The binder covers a largely helical surface of a clostridial RNA polymerase sigma-70 factor of the ECF subfamily. Leucines and aromatic residues line this surface, alongside charged side chains and an acidic loop.

Target sequence: MNMDDREIIELFFGRSEAAVSATEEKYGAYFRYIAGNILGDARDVEECVNDVLATLWRLIPPAAPANFKAYAGRITRNLALKRLEHNSAVKRSGCDLILDELANVLPDSEEDILGTMLLRDTIHKFLSSLPEKKRRIFLRRYWYMSSIADIAADFGMSEGNVRTTLMRLQQDLRKMLAAEGIEVGK

Starting minibinder, 67 residues: KKINKKLFFRKLYLLLVIAEVAIQNGIKPIPEPVESLFERLFKLAKKTNPKIAEKFEKQFEKFKKKS

This is the structural model for those sequences.
Amino acid sequence: MNMDDREIIELFFGRSEAAVSATEEKYGAYFRYIAGNILGDARDVEECVNDVLATLWRLIPPAAPANFKAYAGRITRNLALKRLEHNSAVKRSGCDLILDELANVLPDSEEDILGTMLLRDTIHKFLSSLPEKKRRIFLRRYWYMSSIADIAADFGMSEGNVRTTLMRLQQDLRKMLAAEGIEVGK
Amino acid sequence: KKINKKLFFRKLYLLLVIAEVAIQNGIKPIPEPVESLFERLFKLAKKTNPKIAEKFEKQFEKFKKKS
Repeated sequence: MNMDDREIIELFFGRSEAAVSATEEKYGAYFRYIAGNILGDARDVEECVNDVLATLWRLIPPAAPANFKAYAGRITRNLALKRLEHNSAVKRSGCDLILDELANVLPDSEEDILGTMLLRDTIHKFLSSLPEKKRRIFLRRYWYMSSIADIAADFGMSEGNVRTTLMRLQQDLRKMLAAEGIEVGK
Repeated sequence: KKINKKLFFRKLYLLLVIAEVAIQNGIKPIPEPVESLFERLFKLAKKTNPKIAEKFEKQFEKFKKKS
């Protein structure tokens, strides 16, 4: 398809859906090239290209770019960068939430060197005393930062059973810390 | 994004202790999400309390050599 860019813009202004198909046919490979250089996952690239087409449909009219290719390319780059940042933020947030599950069990002390040594020894004793399956579940959650769903699948357990197991592990850790005289968080 | 300084150092202590246990159980290498989290926590620790941050960083480097 070799439709002129001016003709494509005229289709957008006429509210013809042929504008979208003509744009994808002419510039789809270009959009995928730009998005692919920013996004690593092919599904993300395809979703980004669909977002580009939808965005052009909304902006034209009233946008009337003198250079349609450059205009659409800039939109592609901006949407790919936005998607990349969103993906990174979701990953960081997930790890922080998992770690927070344990952080509230631990003492508030930042500078208690003696408490730090006792805390370390107590956690080692706790984990060493666990049956292997429970120790592996603990590490899958708090060392590998795995989702409840992934742990459930890997251990042949329901998600509810995984959650209950983790909750009881936290409670048992609190009990052991308290038995050692370590002030625990609420 | 407010950072609770006490919770932040608690997270760092927690990760270091779990890392010791993981290595003792033969679990290697350090998972990428955890390594990225350590880097973020160390960066914040240096801004907040450089003395304590240096202590934790030395301990973390020992883990990296053992893993």

All structures and binding effects are computed from models rather than measured. Each design is compared with its parent, the best design so far. Residues numbered up to 67 here belong to the binder, and higher numbers to the target.

## Design 1: Y13F

Y13, on the binder's first helix, rests against target T116. Due to Y13F, the predicted interaction is reinforced. The phenylalanine meets L119, R120 and I123, suggesting that the ring settles more readily among nonpolar atoms without its hydroxyl. This design becomes the parent.

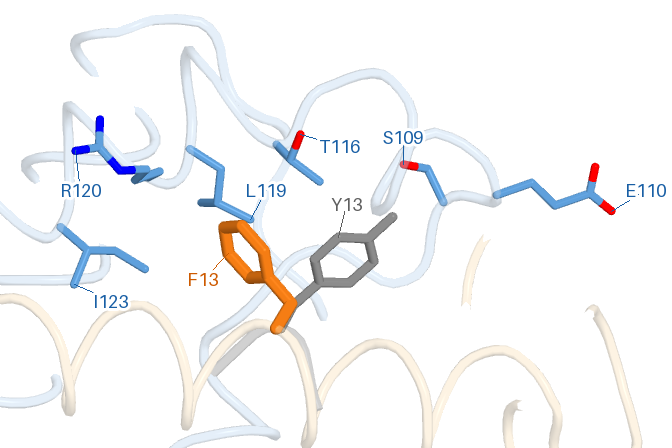
Y13F near target T116, L119, R120 and I123, with the old side chain gray, the new one orange and target residues blue. Throughout, dashed lines are the polar contacts of just the one model drawn; the text counts only contacts that most of the models share.

## Design 2: R40Q+I52L

R40, on the second helix, forms a salt bridge with target D96 but lies against the similarly charged R92; I52, on the third, has no steady contact. Once R40Q+I52L is introduced, predicted binding is neither tighter nor weaker, and the parent stays. Q40 grazes R92, and L52 remains unengaged. The lost attraction and relieved repulsion may cancel.

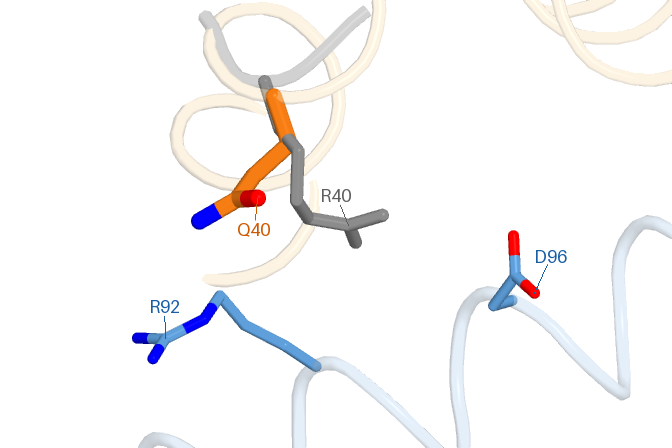
R40Q beside target R92 and D96.

## Design 3: P31L

P31, in the loop after the first helix, sits against target W143 and Y144. Computed affinity following P31L turns out lower. Leucine keeps only Y144, so proline's rigid ring probably helps fit the loop to both aromatic residues.

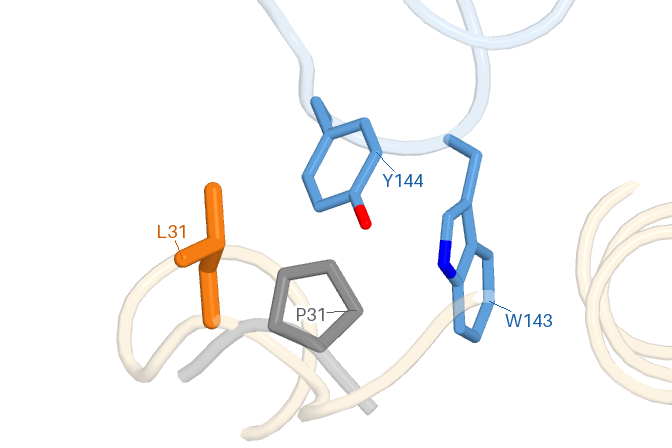
P31L with target W143 and Y144.

## Design 4: I30V

The neighbouring I30 also leans on target W143. Following I30V, the binder is expected to hold the target less tightly. Valine still reaches W143, but being one carbon smaller it may cover the ring less fully.

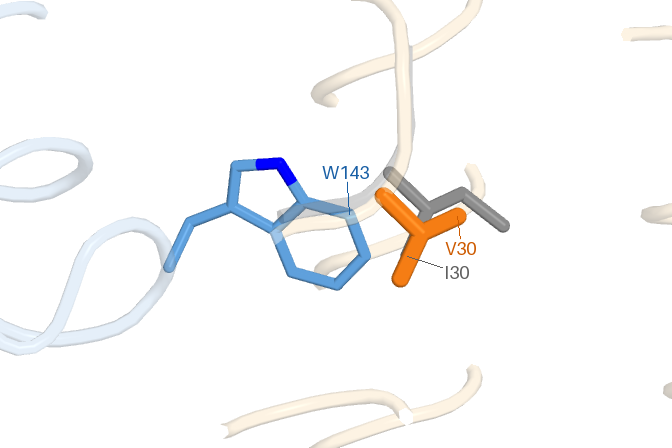
I30V next to target W143.

## Design 5: K11F+N25E

On the first helix, K11 touches target L99 and pairs with D100, while N25 brushes R135. Due to K11F+N25E, the modelled interaction is undermined. F11 contacts L99, A103 and L106, and E25 forms a salt bridge with R135, but the bridges from K11 to D100 and from R10 to D108 disappear. These losses may outweigh the gains, though neither mutation is tested alone.

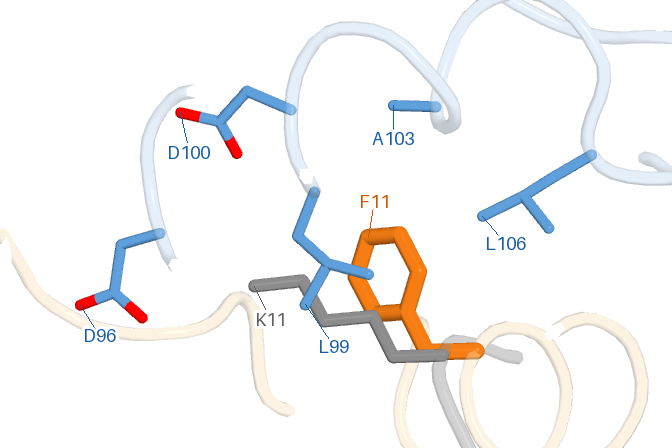
K11F among target L99, D100, A103 and L106.

## Design 6: I30E

In the parent, loop residue I30 lays a hydrocarbon side chain on target W143. Once I30E is introduced, the design becomes a far weaker binder in prediction. No reliable pose emerges, so new contacts are unknown. Burying a carboxylate against tryptophan would plausibly cost hydration with little return.

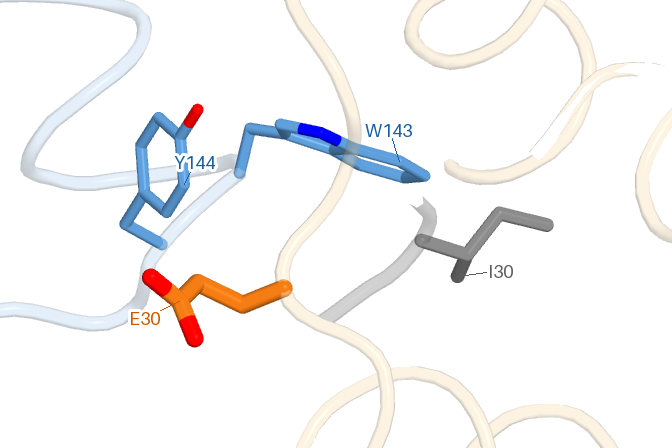
I30E laid onto the parent's pose, near target W143 and Y144.

## Design 7: R10N

R10, on the first helix, contacts target A103 and L106, hydrogen-bonds to the P107 backbone and forms a salt bridge with D108. Predicted affinity following R10N turns out essentially unchanged, and the parent is retained. N10 touches L106 and L114, while binder F9 and I52 pick up E111, perhaps compensating for the lost polar contacts.

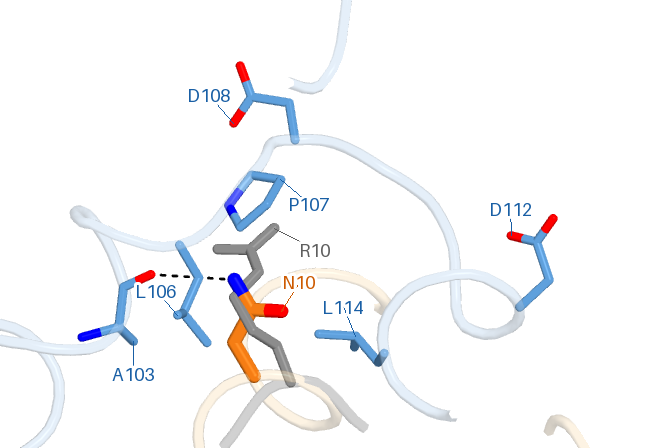
R10N with target L106, P107, D108 and L114.

## Design 8: R10S+I18Y

R10 engages the target's acidic loop, and I18, further along the helix, nestles against F138 and W143. Following R10S+I18Y, the binder is predicted to bind far less tightly. It cannot be placed with confidence. Since position 10 tolerates asparagine, crowding by the bulky tyrosine is the likelier cause, but serine may contribute.

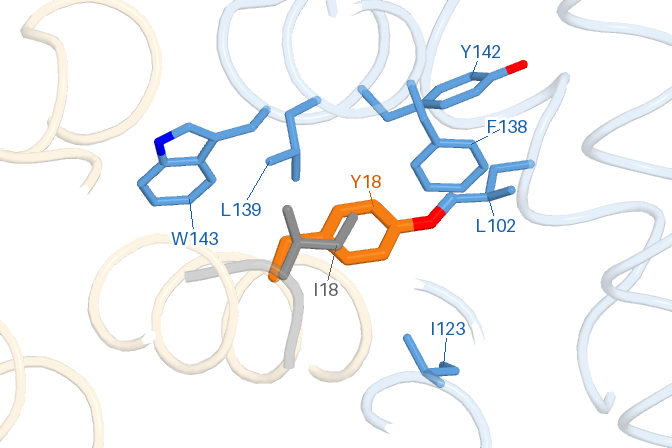
I18Y among target F138, L139, Y142 and W143.

## Design 9: F8L

F8 lies on the first helix without lasting target contact. Due to F8L, the computed interaction is strengthened, and the mutation is carried forward. L8 makes no steady contact either, so any benefit seems indirect: binder L7 gains D100 and A103, and R10 shifts a hydrogen bond from the P107 backbone to that of L106.

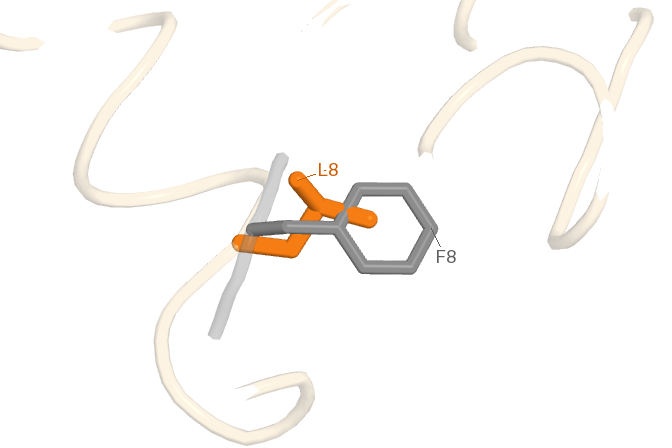
F8L, with no target residue close enough to draw.

## Design 10: L14E

L14, midway along the first helix, fits against target L102, A103 and L106. Once L14E is introduced, predicted binding becomes far weaker. The model finds no dependable arrangement, probably because this nonpolar patch offers a buried charge no partner.

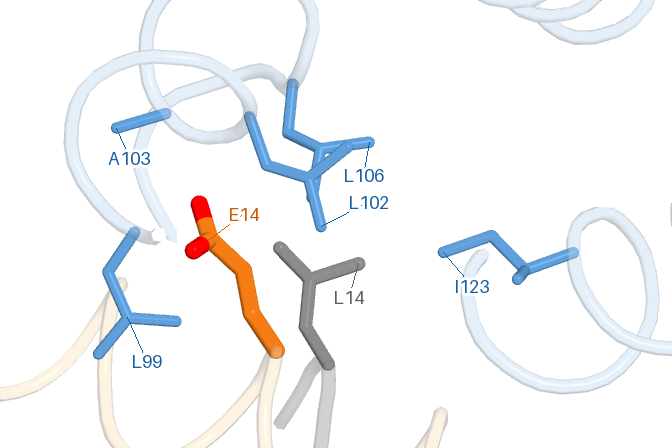
L14E facing target L102, A103 and L106.

## Design 11: N25W

N25, at the end of the first helix, hydrogen-bonds to target R135 in this parent. Modelled affinity following N25W turns out about the same, so asparagine stays. Tryptophan lies against R135, possibly replacing the hydrogen bond with packing of similar value.

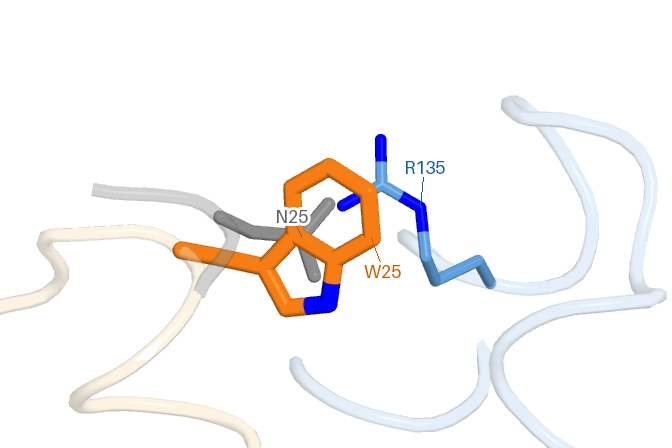
N25W beside target R135.

## Design 12: N4I+Q24S

N4, in the binder's opening loop, skims target D100, and Q24, on the first helix, hydrogen-bonds to H124. Following N4I+Q24S, the binder is expected to bind less tightly. Neither new residue holds a contact, and binder L7 loses D100 and A103. Serine may be too short to reach H124, although either mutation could be responsible.

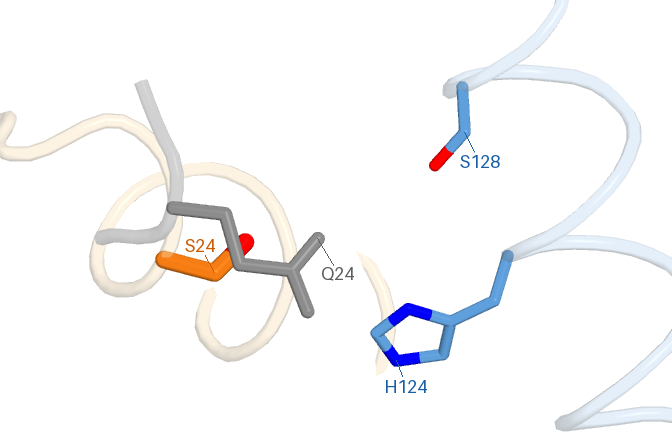
Q24S near target H124 and S128.

## Design 13: V21F

V21, on the first helix, touches target H124 and L127. Due to V21F, the predicted interaction is reinforced, giving a new parent. F21 keeps L127 and extends to S128 and R135, while H124 gains contact with binder E20 and a hydrogen bond to the V17 backbone. The ring appears to fill space that valine leaves open.

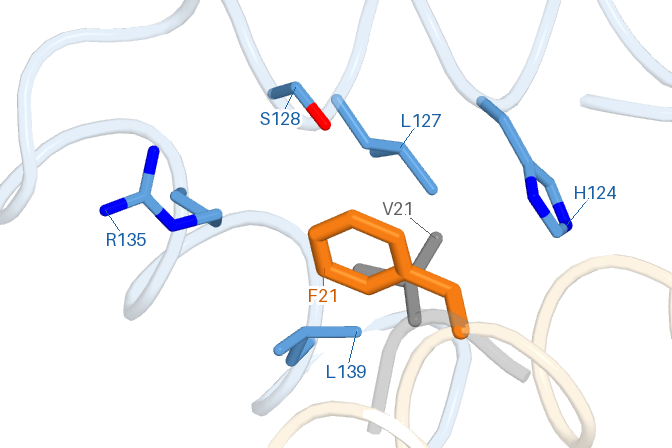
V21F among target H124, L127, S128 and R135.

## Design 14: R10K+L15I

R10 hydrogen-bonds to the backbone of target A103 and L106 and pairs with D108; L15, on the same helix, only grazes L99, W143 and M145. Once R10K+L15I is introduced, the design becomes a tighter binder in the model, and both mutations are kept. K10 preserves the L106 bond and D108 bridge and touches A103 and I113, while I15 settles onto L99. Closer packing at either position could explain the gain.

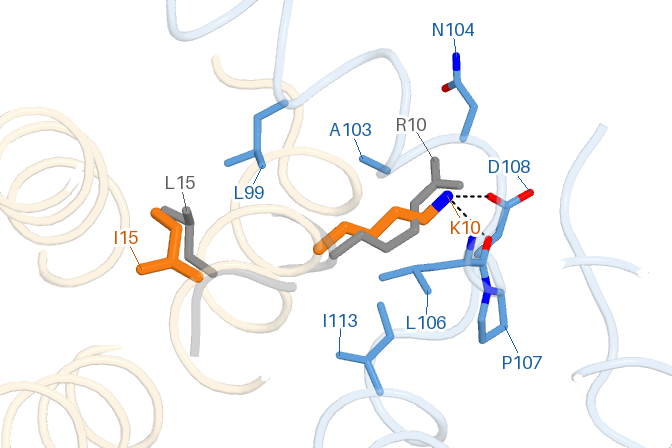
R10K+L15I with target L99, A103, L106, D108 and I113.

## Design 15: F21V

F21 now spans target H124, L127, S128 and R135. Computed affinity following the reversion F21V turns out lower. Valine reaches only H124 and L127, and the V17 backbone bond is lost. Binder Q24 and N25 regain hydrogen bonds, which apparently cannot make up for the ring.

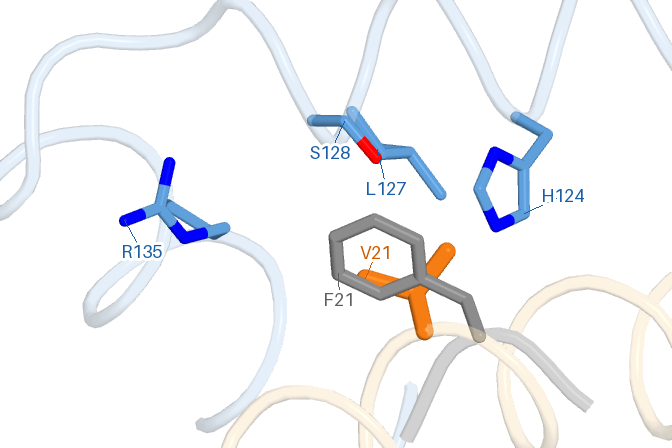
F21V with target H124, L127, S128 and R135.

## Design 16: F9I

F9, early in the first helix, rests on target E110. Following F9I, the binder is predicted to bind about as tightly as the parent, which is retained. I9 only brushes E110, I113 and L114, suggesting that the aromatic contact adds little.

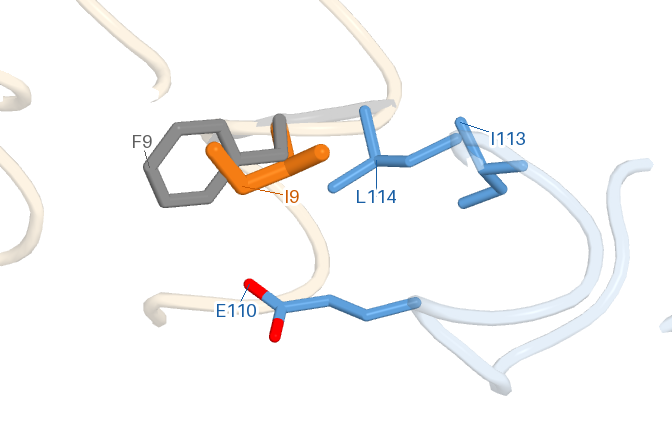
F9I near target E110, I113 and L114.

## Design 17: I18L+V34T

I18 contacts target F138 and W143, and V34, on the second helix, contacts W143 and M145. Due to I18L+V34T, the modelled interaction is strengthened, and both mutations are kept. L18 lies against Y142 and W143, while T34 touches W143 and hydrogen-bonds to its backbone. Threonine adds a hydroxyl within valine's shape, and leucine may fit the aromatic cluster better, but their contributions cannot be separated.

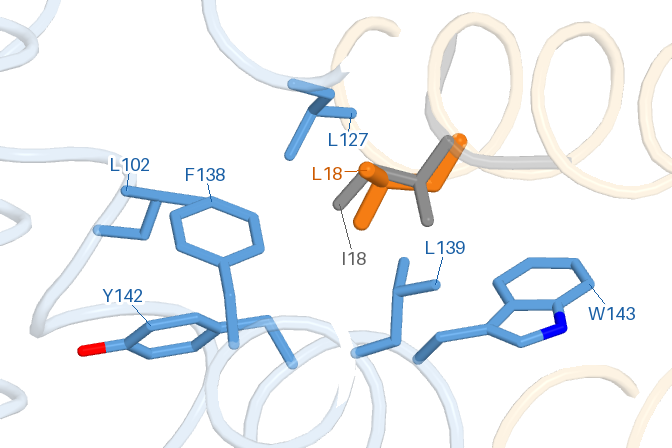
I18L among target F138, Y142 and W143.

## The resulting binder

Design 17 is the best overall. It carries F8L+R10K+Y13F+L15I+I18L+V21F+V34T and is predicted to bind far better than the starting design, with a confidently modelled interface.

Final sequence: KKINKKLLFKKLFLILVLAEFAIQNGIKPIPEPTESLFERLFKLAKKTNPKIAEKFEKQFEKFKKKS

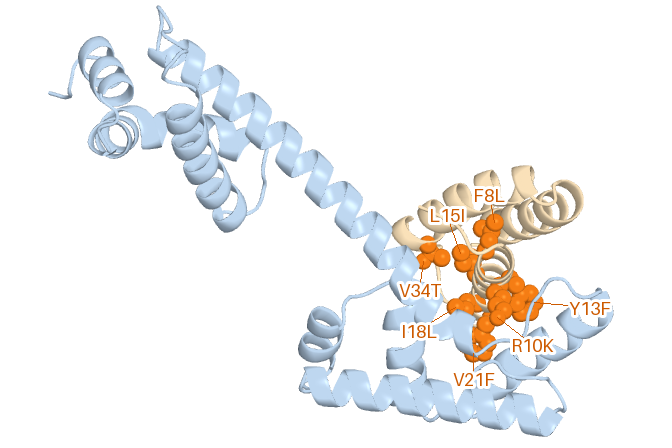
The final complex, with the target pale blue, the binder pale orange and side chains that differ from the start as orange spheres.

The predictions favor a nonpolar face on the first helix: phenylalanine at 13 against target L119 and R120, leucine at 14 against L102 and L106, and phenylalanine at 21 between H124 and R135. Aliphatic residues at 15 and 18 complete this face. Target W143 is best enclosed by L18, I30, P31 and T34, although the substitutions at 10, 15, 18 and 34 are supported only in pairs.

Around this core, the favored design places positive charges at 10, 11 and 40 opposite target D108, D100 and D96, and E20 opposite R120. Positions 9, 10, 25 and 40 tolerate some change, and leucine is preferred to phenylalanine at 8 despite lacking direct contact. The predictions weigh most heavily against acidic residues at 14 or 30 and, less certainly, tyrosine at 18. They also disfavor shrinking 21 or 30 to valine and replacing P31 with leucine.